User: The target is a DUF1330 domain-containing protein: MSANSETKKFYALNMFDVVDLEKYLAYFSRLPEAAPQYGGRMVAFGRFRDNVAGDLAPRQVLFLVEWESEEAFNSFRDDPELADLHPLRESGTASYIWQTFDGSDMSNPADVSLDDVLAVLKP

The starting nanobody, numbered sequentially rather than by an antibody scheme, is: QVQLQESGGGLVQPGSSLRLSCAASGFTFDEFVMHWVRQAPGKGPEWVSSILPSGSYTNYATSVKGRFSISRDNPSKTLYLQMNSLRPEDSAVYYCAAVGIGFDDGGLWAKYYRGQGTQVTVSS

Folding the sequences together gives this model.
């Protein structure tokens, strides 16, 4: 398994509705500068389009962030310089999902191993 | 064409004051959060201050709180940073940045713009 440790990442999935755009923007606007400093990469920011399958009620916004590790994510989340912004995110949004996943960066198919995929899928 | 042009930097002694300006054009200024970000040689960027589109909320990095004051004038599309009690560790290139999120016919949009920067040097 050639690229196992170098491709391992920690994914933070955010899905939510915006109920006060100015408050959410106070939080979001800090992320382009802050996230890279903690090893975070903003992967996707998108708007709900359609429910193709599944029972989960849709949220308006998708925001996916890739972190180098769980420790990197925790350092971002717990940064005292960002602490005043989390209540603004919370009050500016509704139906908020913030879930984390162990995973692998699959952007270069040559670095993806079958064992990494099977490890995610097996209990 | 989006433009953000900083000005007001210079070489000053510790304890001095400077006022930075950032002139904006090419976007709807009053819909964007404005930031000041600074970067010293060989270091990563450091957030300094933010002000919401309405001006109703401002925030500052711990290192500058009580010394720096951010403001904006939406009619003239200008962002300001008043820097008092300057210290050698405040030496950096100071950039203004604009971040906006909203909805239009194409759905949710997000935009980020950053200026060219102005040099501030505080030397004893």
């Amino acid at each position: 398994m050639s690229a196992n440790s170098e491709t391992k990442k920690f994914y933070a999935l955010n899905m939510f509705d915006v109920v006060d755009l100015e408050k959410y923007l106070a939080y979001f606007s800090r992320l382009p500068e802050a996230a890279p400093q903690y090893g975070g990469r903003m992967v996707a920011f998108g708007r709900f389009r359609d429910n193709v399958a599944g029972d989960l009620a849709p949220r308006q916004v998708l925001f996916l962030v890739e972190w180098e590790s769980e420790e990197a994510f925790n350092s971002f989340r717990d940064d005292p310089e960002l602490a005043d912004l989390h209540p603004l995110r919370e009050s500016g949004t509704a139906s908020y999902i913030w879930q984390t996943f162990d995973g692998s960066d699959m952007s270069n198919p040559a670095d993806v191993s079958l064992d990494d995929v099977l490890a995610v899928l097996k209990p | 064409q989006v433009q953000l042009q900083e000005s007001g930097g210079g070489l000053v002694q510790p304890g001095s004051s400077l006022r930075l300006s950032c002139a904006a054009s090419g976007f709807t200024f009053d819909e964007f959060v404005m930031h000041w970000v600074r970067q010293a040689p060989g270091k990563g960027p450091e957030w300094v201050s933010s002000i919401l589109p309405s001006g109703s909320y401002t925030n500052y990095a711990t290192s500058v709180k009580g010394r720096f004051s951010i403001s904006r004038d939406n009619p003239s599309k200008t962002l300001y940073l008043q820097m008092n009690s300057l210290r050698p560790e405040d030496s950096a290139v100071y950039y203004c940045a604009a971040v906006g999120i909203g909805f239009d016919d194409g759905g949710l949009w997000a935009k980020y713009y950053r200026g060219q920067g102005t040099q501030v040097t505080v030397s004893s």

Model: All structures and changes in binding described here are predictions, not measurements.

User: The first trial swaps L to R at position 52, in the binder's CDR2. Can that be regarded as beneficial for engaging the target?

Model: No, it is predicted to be highly detrimental. L52 rests against the target's E22 and A26, whereas the arginine variant has no reliable placement. Despite the acidic E22 nearby, a long, charged side chain seems a poor substitute for leucine on this helix. The starting design remains the baseline.

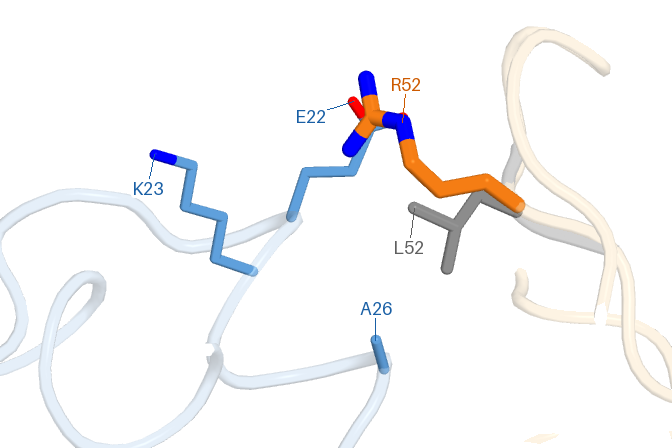
L to R at position 52, laid onto the earlier design's pose, with the old side chain gray, the new one orange and target residues E22, K23 and A26 blue. Only one of the repeated predictions is pictured each time, with dashes for its possible hydrogen bonds; the description keeps to bonds found in a majority of the models.

User: What would you expect I to Y at position 101, in CDR3, to do to binding strength?

Model: Probably weaken it greatly. I101 nestles among the target's L21, Y24, L25, F28 and F45, and with tyrosine no convincing complex emerges. This hydrophobic pocket likely cannot accommodate the larger ring and its hydroxyl, so I101 stays.

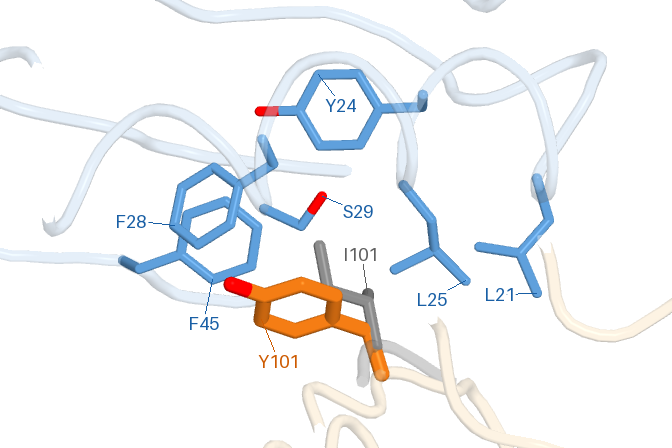
I to Y at position 101, with target residues L21, Y24, L25, F28, S29 and F45.

User: Does P to Y at position 53, in CDR2, damage the interface?

Model: Yes, predicted binding suffers badly. P53 only grazes the target's E22 and L25, yet tyrosine leaves the binder's position uncertain. Proline may hold the loop in shape, or tyrosine may be too bulky here. The swap is dropped.

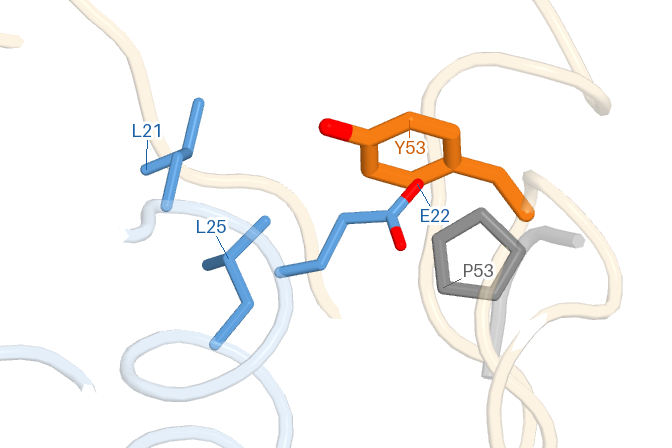
P to Y at position 53, with target residues L21, E22 and L25.

User: If S to P at position 50, in CDR2, were adopted, would it be worth keeping?

Model: No, modelled binding declines. The light touch of S50 on the target's R30 disappears, although the binder's Y57 gains contact with target A26. Proline may strain the backbone leading into the loop, and the baseline keeps serine.

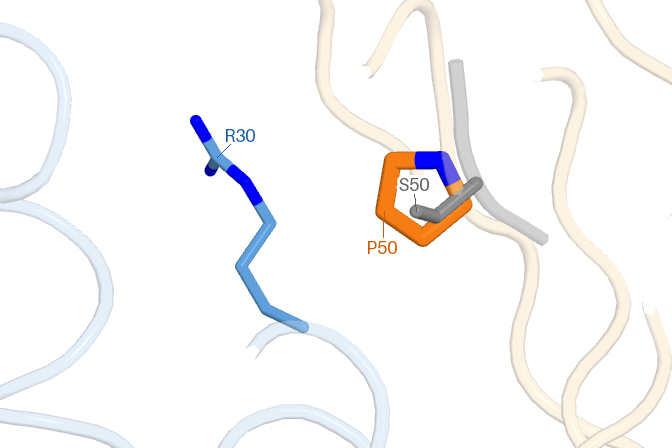
S to P at position 50, with target residue R30.

User: Is L to E at position 52 beneficial?

Model: No, it is expected to be very harmful. Leucine's packing on the target's E22 and A26 gives way to a complex that cannot be modelled with confidence. Glutamate might repel E22, but since arginine also fails, losing the nonpolar contact is the likelier shared cause. L52 stays.

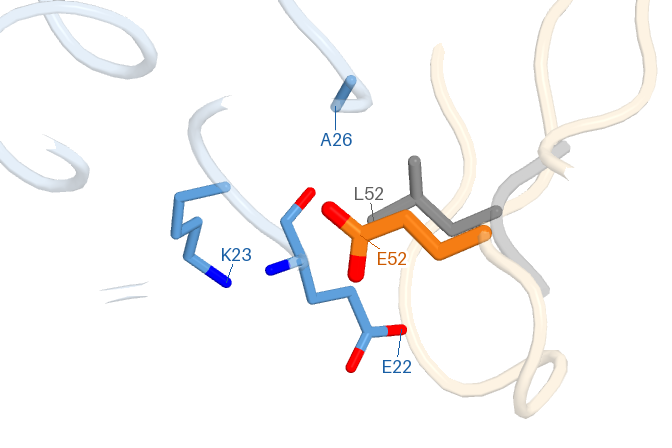
L to E at position 52, with target residues E22, K23 and A26.

User: What, if anything, should G to Y at position 107, in CDR3, do to binding?

Model: Probably nothing, as the prediction is about level with the baseline. G107 brushes the target's R47, and tyrosine finds no lasting partner, so its ring may face solvent. The binder's Y112 adds packing on target E33 without evident benefit. The swap is not carried forward.

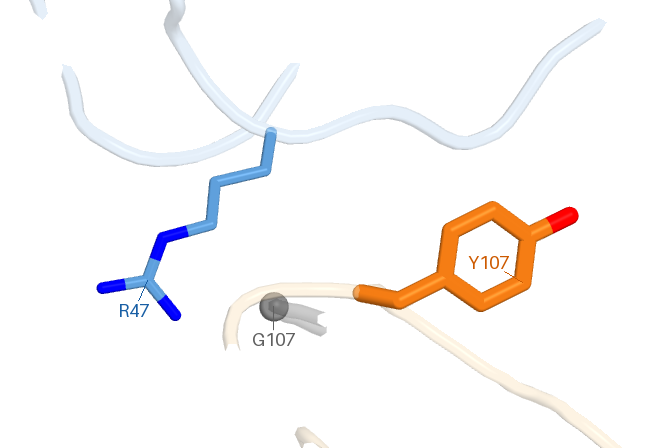
G to Y at position 107, with target residue R47.

User: Can you tell me whether S to N at position 56, in CDR2, harms the interface?

Model: It likely does not, and computed binding holds. S56 is marginally in contact with the target's E22, while asparagine makes no consistent contact. Binder Y112 again picks up packing on target E33. Either polar side chain seems acceptable at this edge, and the baseline is unchanged.

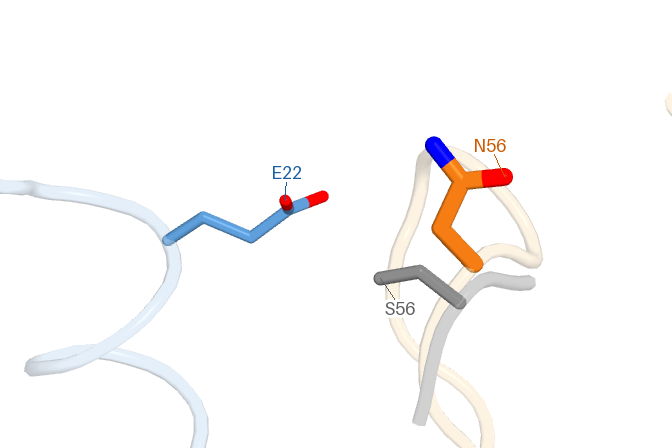
S to N at position 56, with target residue E22.

User: Would Y to F at position 112, in CDR3, be worth keeping?

Model: Yes, predicted binding improves. Y112 lies against the target's P32 and hydrogen bonds to its E33. Phenylalanine, lacking the hydroxyl, gives up that bond but keeps P32 and reaches target F28. The salt bridge from the binder's framework R114 to E33 also goes, which suggests that seating the ring on nonpolar surface outweighs these polar links. This variant becomes the baseline.

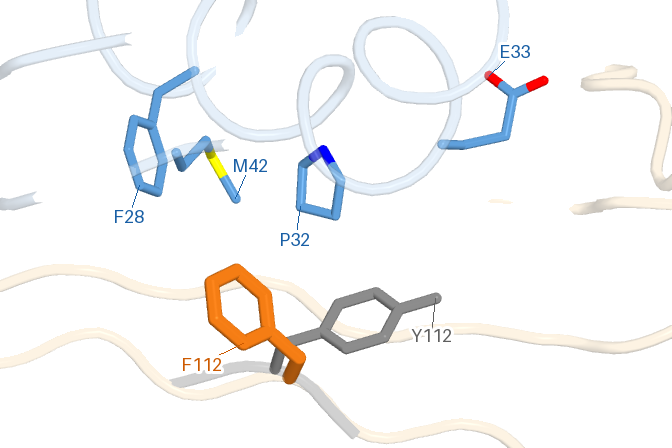
Y to F at position 112, with target residues F28, P32, E33 and M42.

User: On that baseline, can L to P at position 108, in CDR3, be considered helpful?

Model: No, it is predicted to be detrimental. L108 covers the target's strand residues F45 and G46. Proline keeps those and adds R47, but the binder's F103 loses contact with target Q60. The rigid ring may reshape the loop or cover the strand less well than leucine, which is retained.

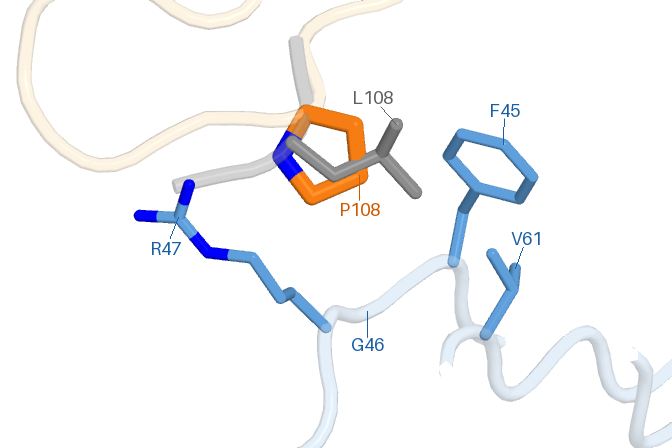
L to P at position 108, with target residues F45, G46, R47 and V61.

User: What would you expect from L to Q at position 108?

Model: I would expect much weaker binding. With glutamine replacing the leucine against target F45 and G46, the binder has no dependable pose. A polar amide probably suits this patch poorly, which would fit the milder loss with nonpolar proline. The baseline stands.

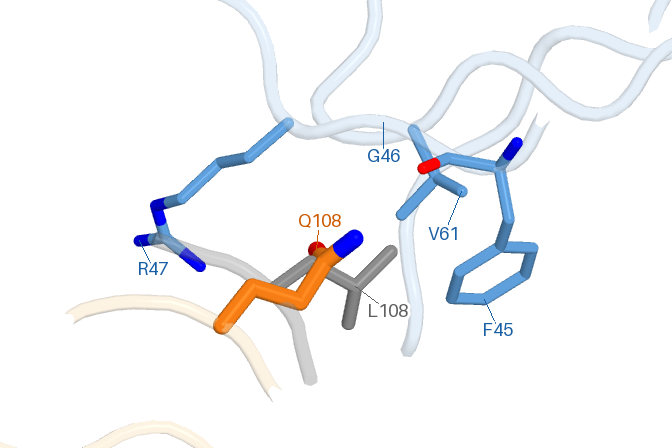
L to Q at position 108, with target residues F45, G46, R47 and V61.

User: Does V to W at position 33, in CDR1, damage the interface?

Model: Yes, binding is predicted to suffer severely. V33 sits against L25 and S29 on a target helix, and the tryptophan variant cannot be placed reliably. There is probably too little room for its large ring system, so the swap is discarded.

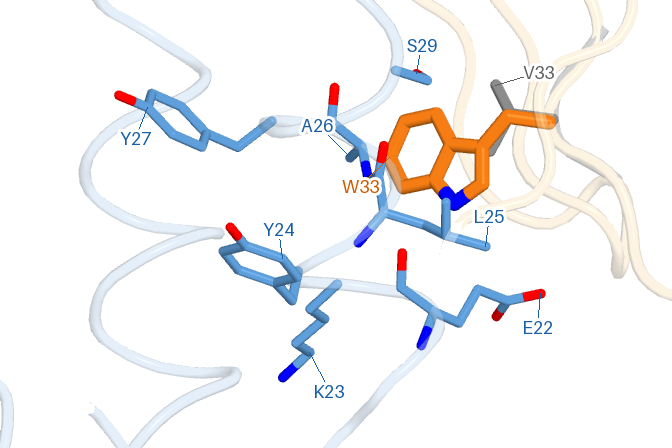
V to W at position 33, laid onto the earlier design's pose, with target residues including L25, A26 and S29.

User: If a trial adopts F to T at position 103, in CDR3, is that worth keeping?

Model: No, computed binding declines. In the baseline, F103 spans the target's V18, R47, Q60 and V61, whereas threonine only skims R47. Binder H35 also loses its packing on target R30, as does I101 on target L21. The broad ring appears to help seat the wider interface, and it stays.

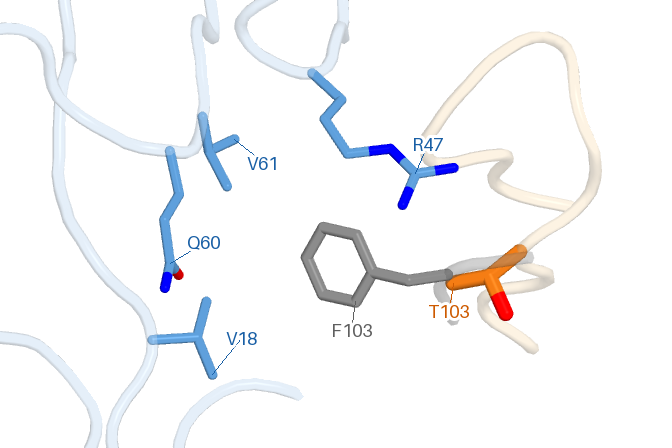
F to T at position 103, with target residues V18, R47, Q60 and V61.

User: Can W to V at position 109, also in CDR3, be regarded as beneficial?

Model: No, the predicted loss is large. W109 has only a glancing contact with the target's F45, yet with valine the complex becomes uncertain. Target contacts do not explain this, though tryptophan may support the loop from within the nanobody. W109 is kept.

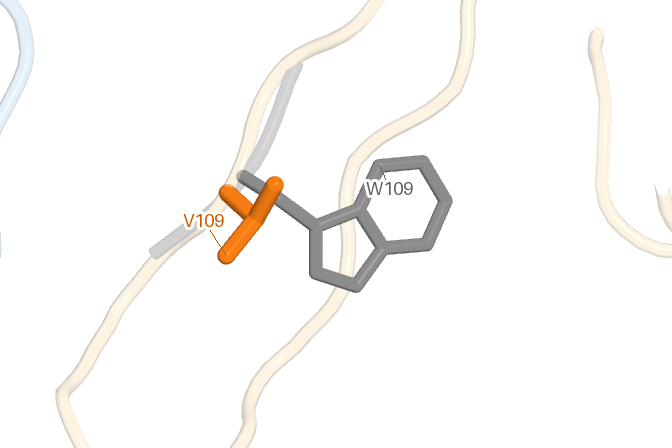
W to V at position 109, with no target residue close enough to be drawn.

User: What is V to I at position 33 likely to do to binding?

Model: It is expected to weaken it sharply. Isoleucine is just a methylene larger than the valine lying on target L25 and S29, but no trustworthy binding pose results. Together with tryptophan, this points to a tight size limit. The baseline does not change.

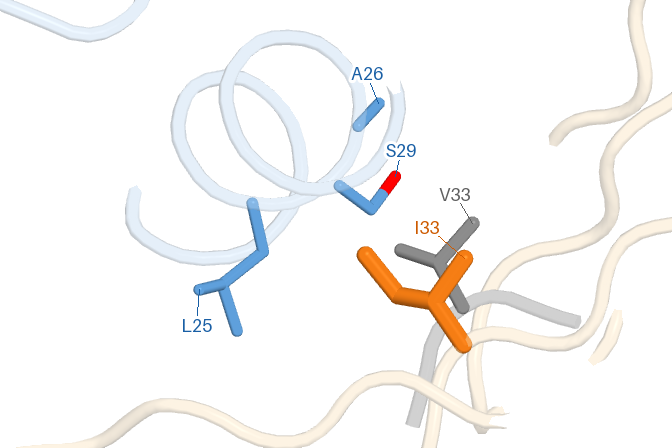
V to I at position 33, with target residues L25, A26 and S29.

User: Would V to A at position 33 damage the interface?

Model: No, it is predicted to benefit binding. Alanine keeps valine's contact with target L25 and gives up S29. Elsewhere, the binder's P53 gains packing on target L25, Y57 on target L85, and L108 on target V61. The smaller side chain may let the surrounding loops settle closer, consistent with both larger ones failing. The swap joins the baseline.

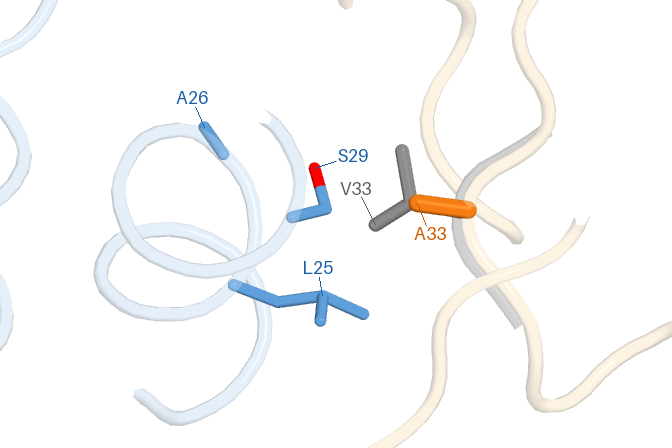
V to A at position 33, with target residues L25, A26 and S29.

User: Which design is best overall, and what does this target want from a binder?

Model: The best design combines Y to F at position 112 with V to A at position 33: QVQLQESGGGLVQPGSSLRLSCAASGFTFDEFAMHWVRQAPGKGPEWVSSILPSGSYTNYATSVKGRFSISRDNPSKTLYLQMNSLRPEDSAVYYCAAVGIGFDDGGLWAKFYRGQGTQVTVSS

It is predicted to bind better than the starting nanobody, with moderate confidence in the modelled interface.

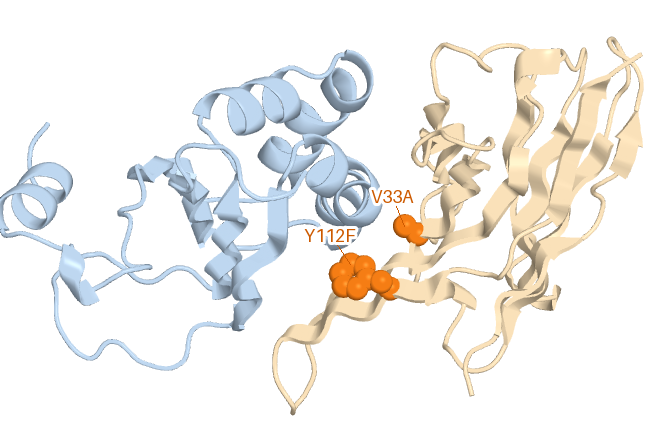
The whole final complex, with the target pale blue, the binder pale orange and the side chains that differ from the start as orange spheres.

The predictions favor a nonpolar CDR3 fitted closely to the target's helix and strands. That means isoleucine at 101 in the pocket around target L25, F28 and F45, an aromatic ring at 103 against V18, R47 and V61, and leucine at 108 over F45, G46 and V61. At 112 they prefer phenylalanine, which lies on the target's F28, P32 and M42. In the other loops, they favor a small side chain at 33 facing target L25, and leucine at 52 against target E22 and A26.

Modelled hydrogen bonds accompany this packing, from binder H35 to target S29, S54 to E22, T62 to E81 and the P45 backbone to Q37, although no trial tests them directly.

The predictions argue against added bulk at 33 or 101, either charge at 52, a small polar residue at 103, glutamine at 108, and proline at 50 or 108. They also favor keeping P53 and W109. The swaps at 56 and 107 make little difference, but light contact with the target does not by itself mean a position is free to change.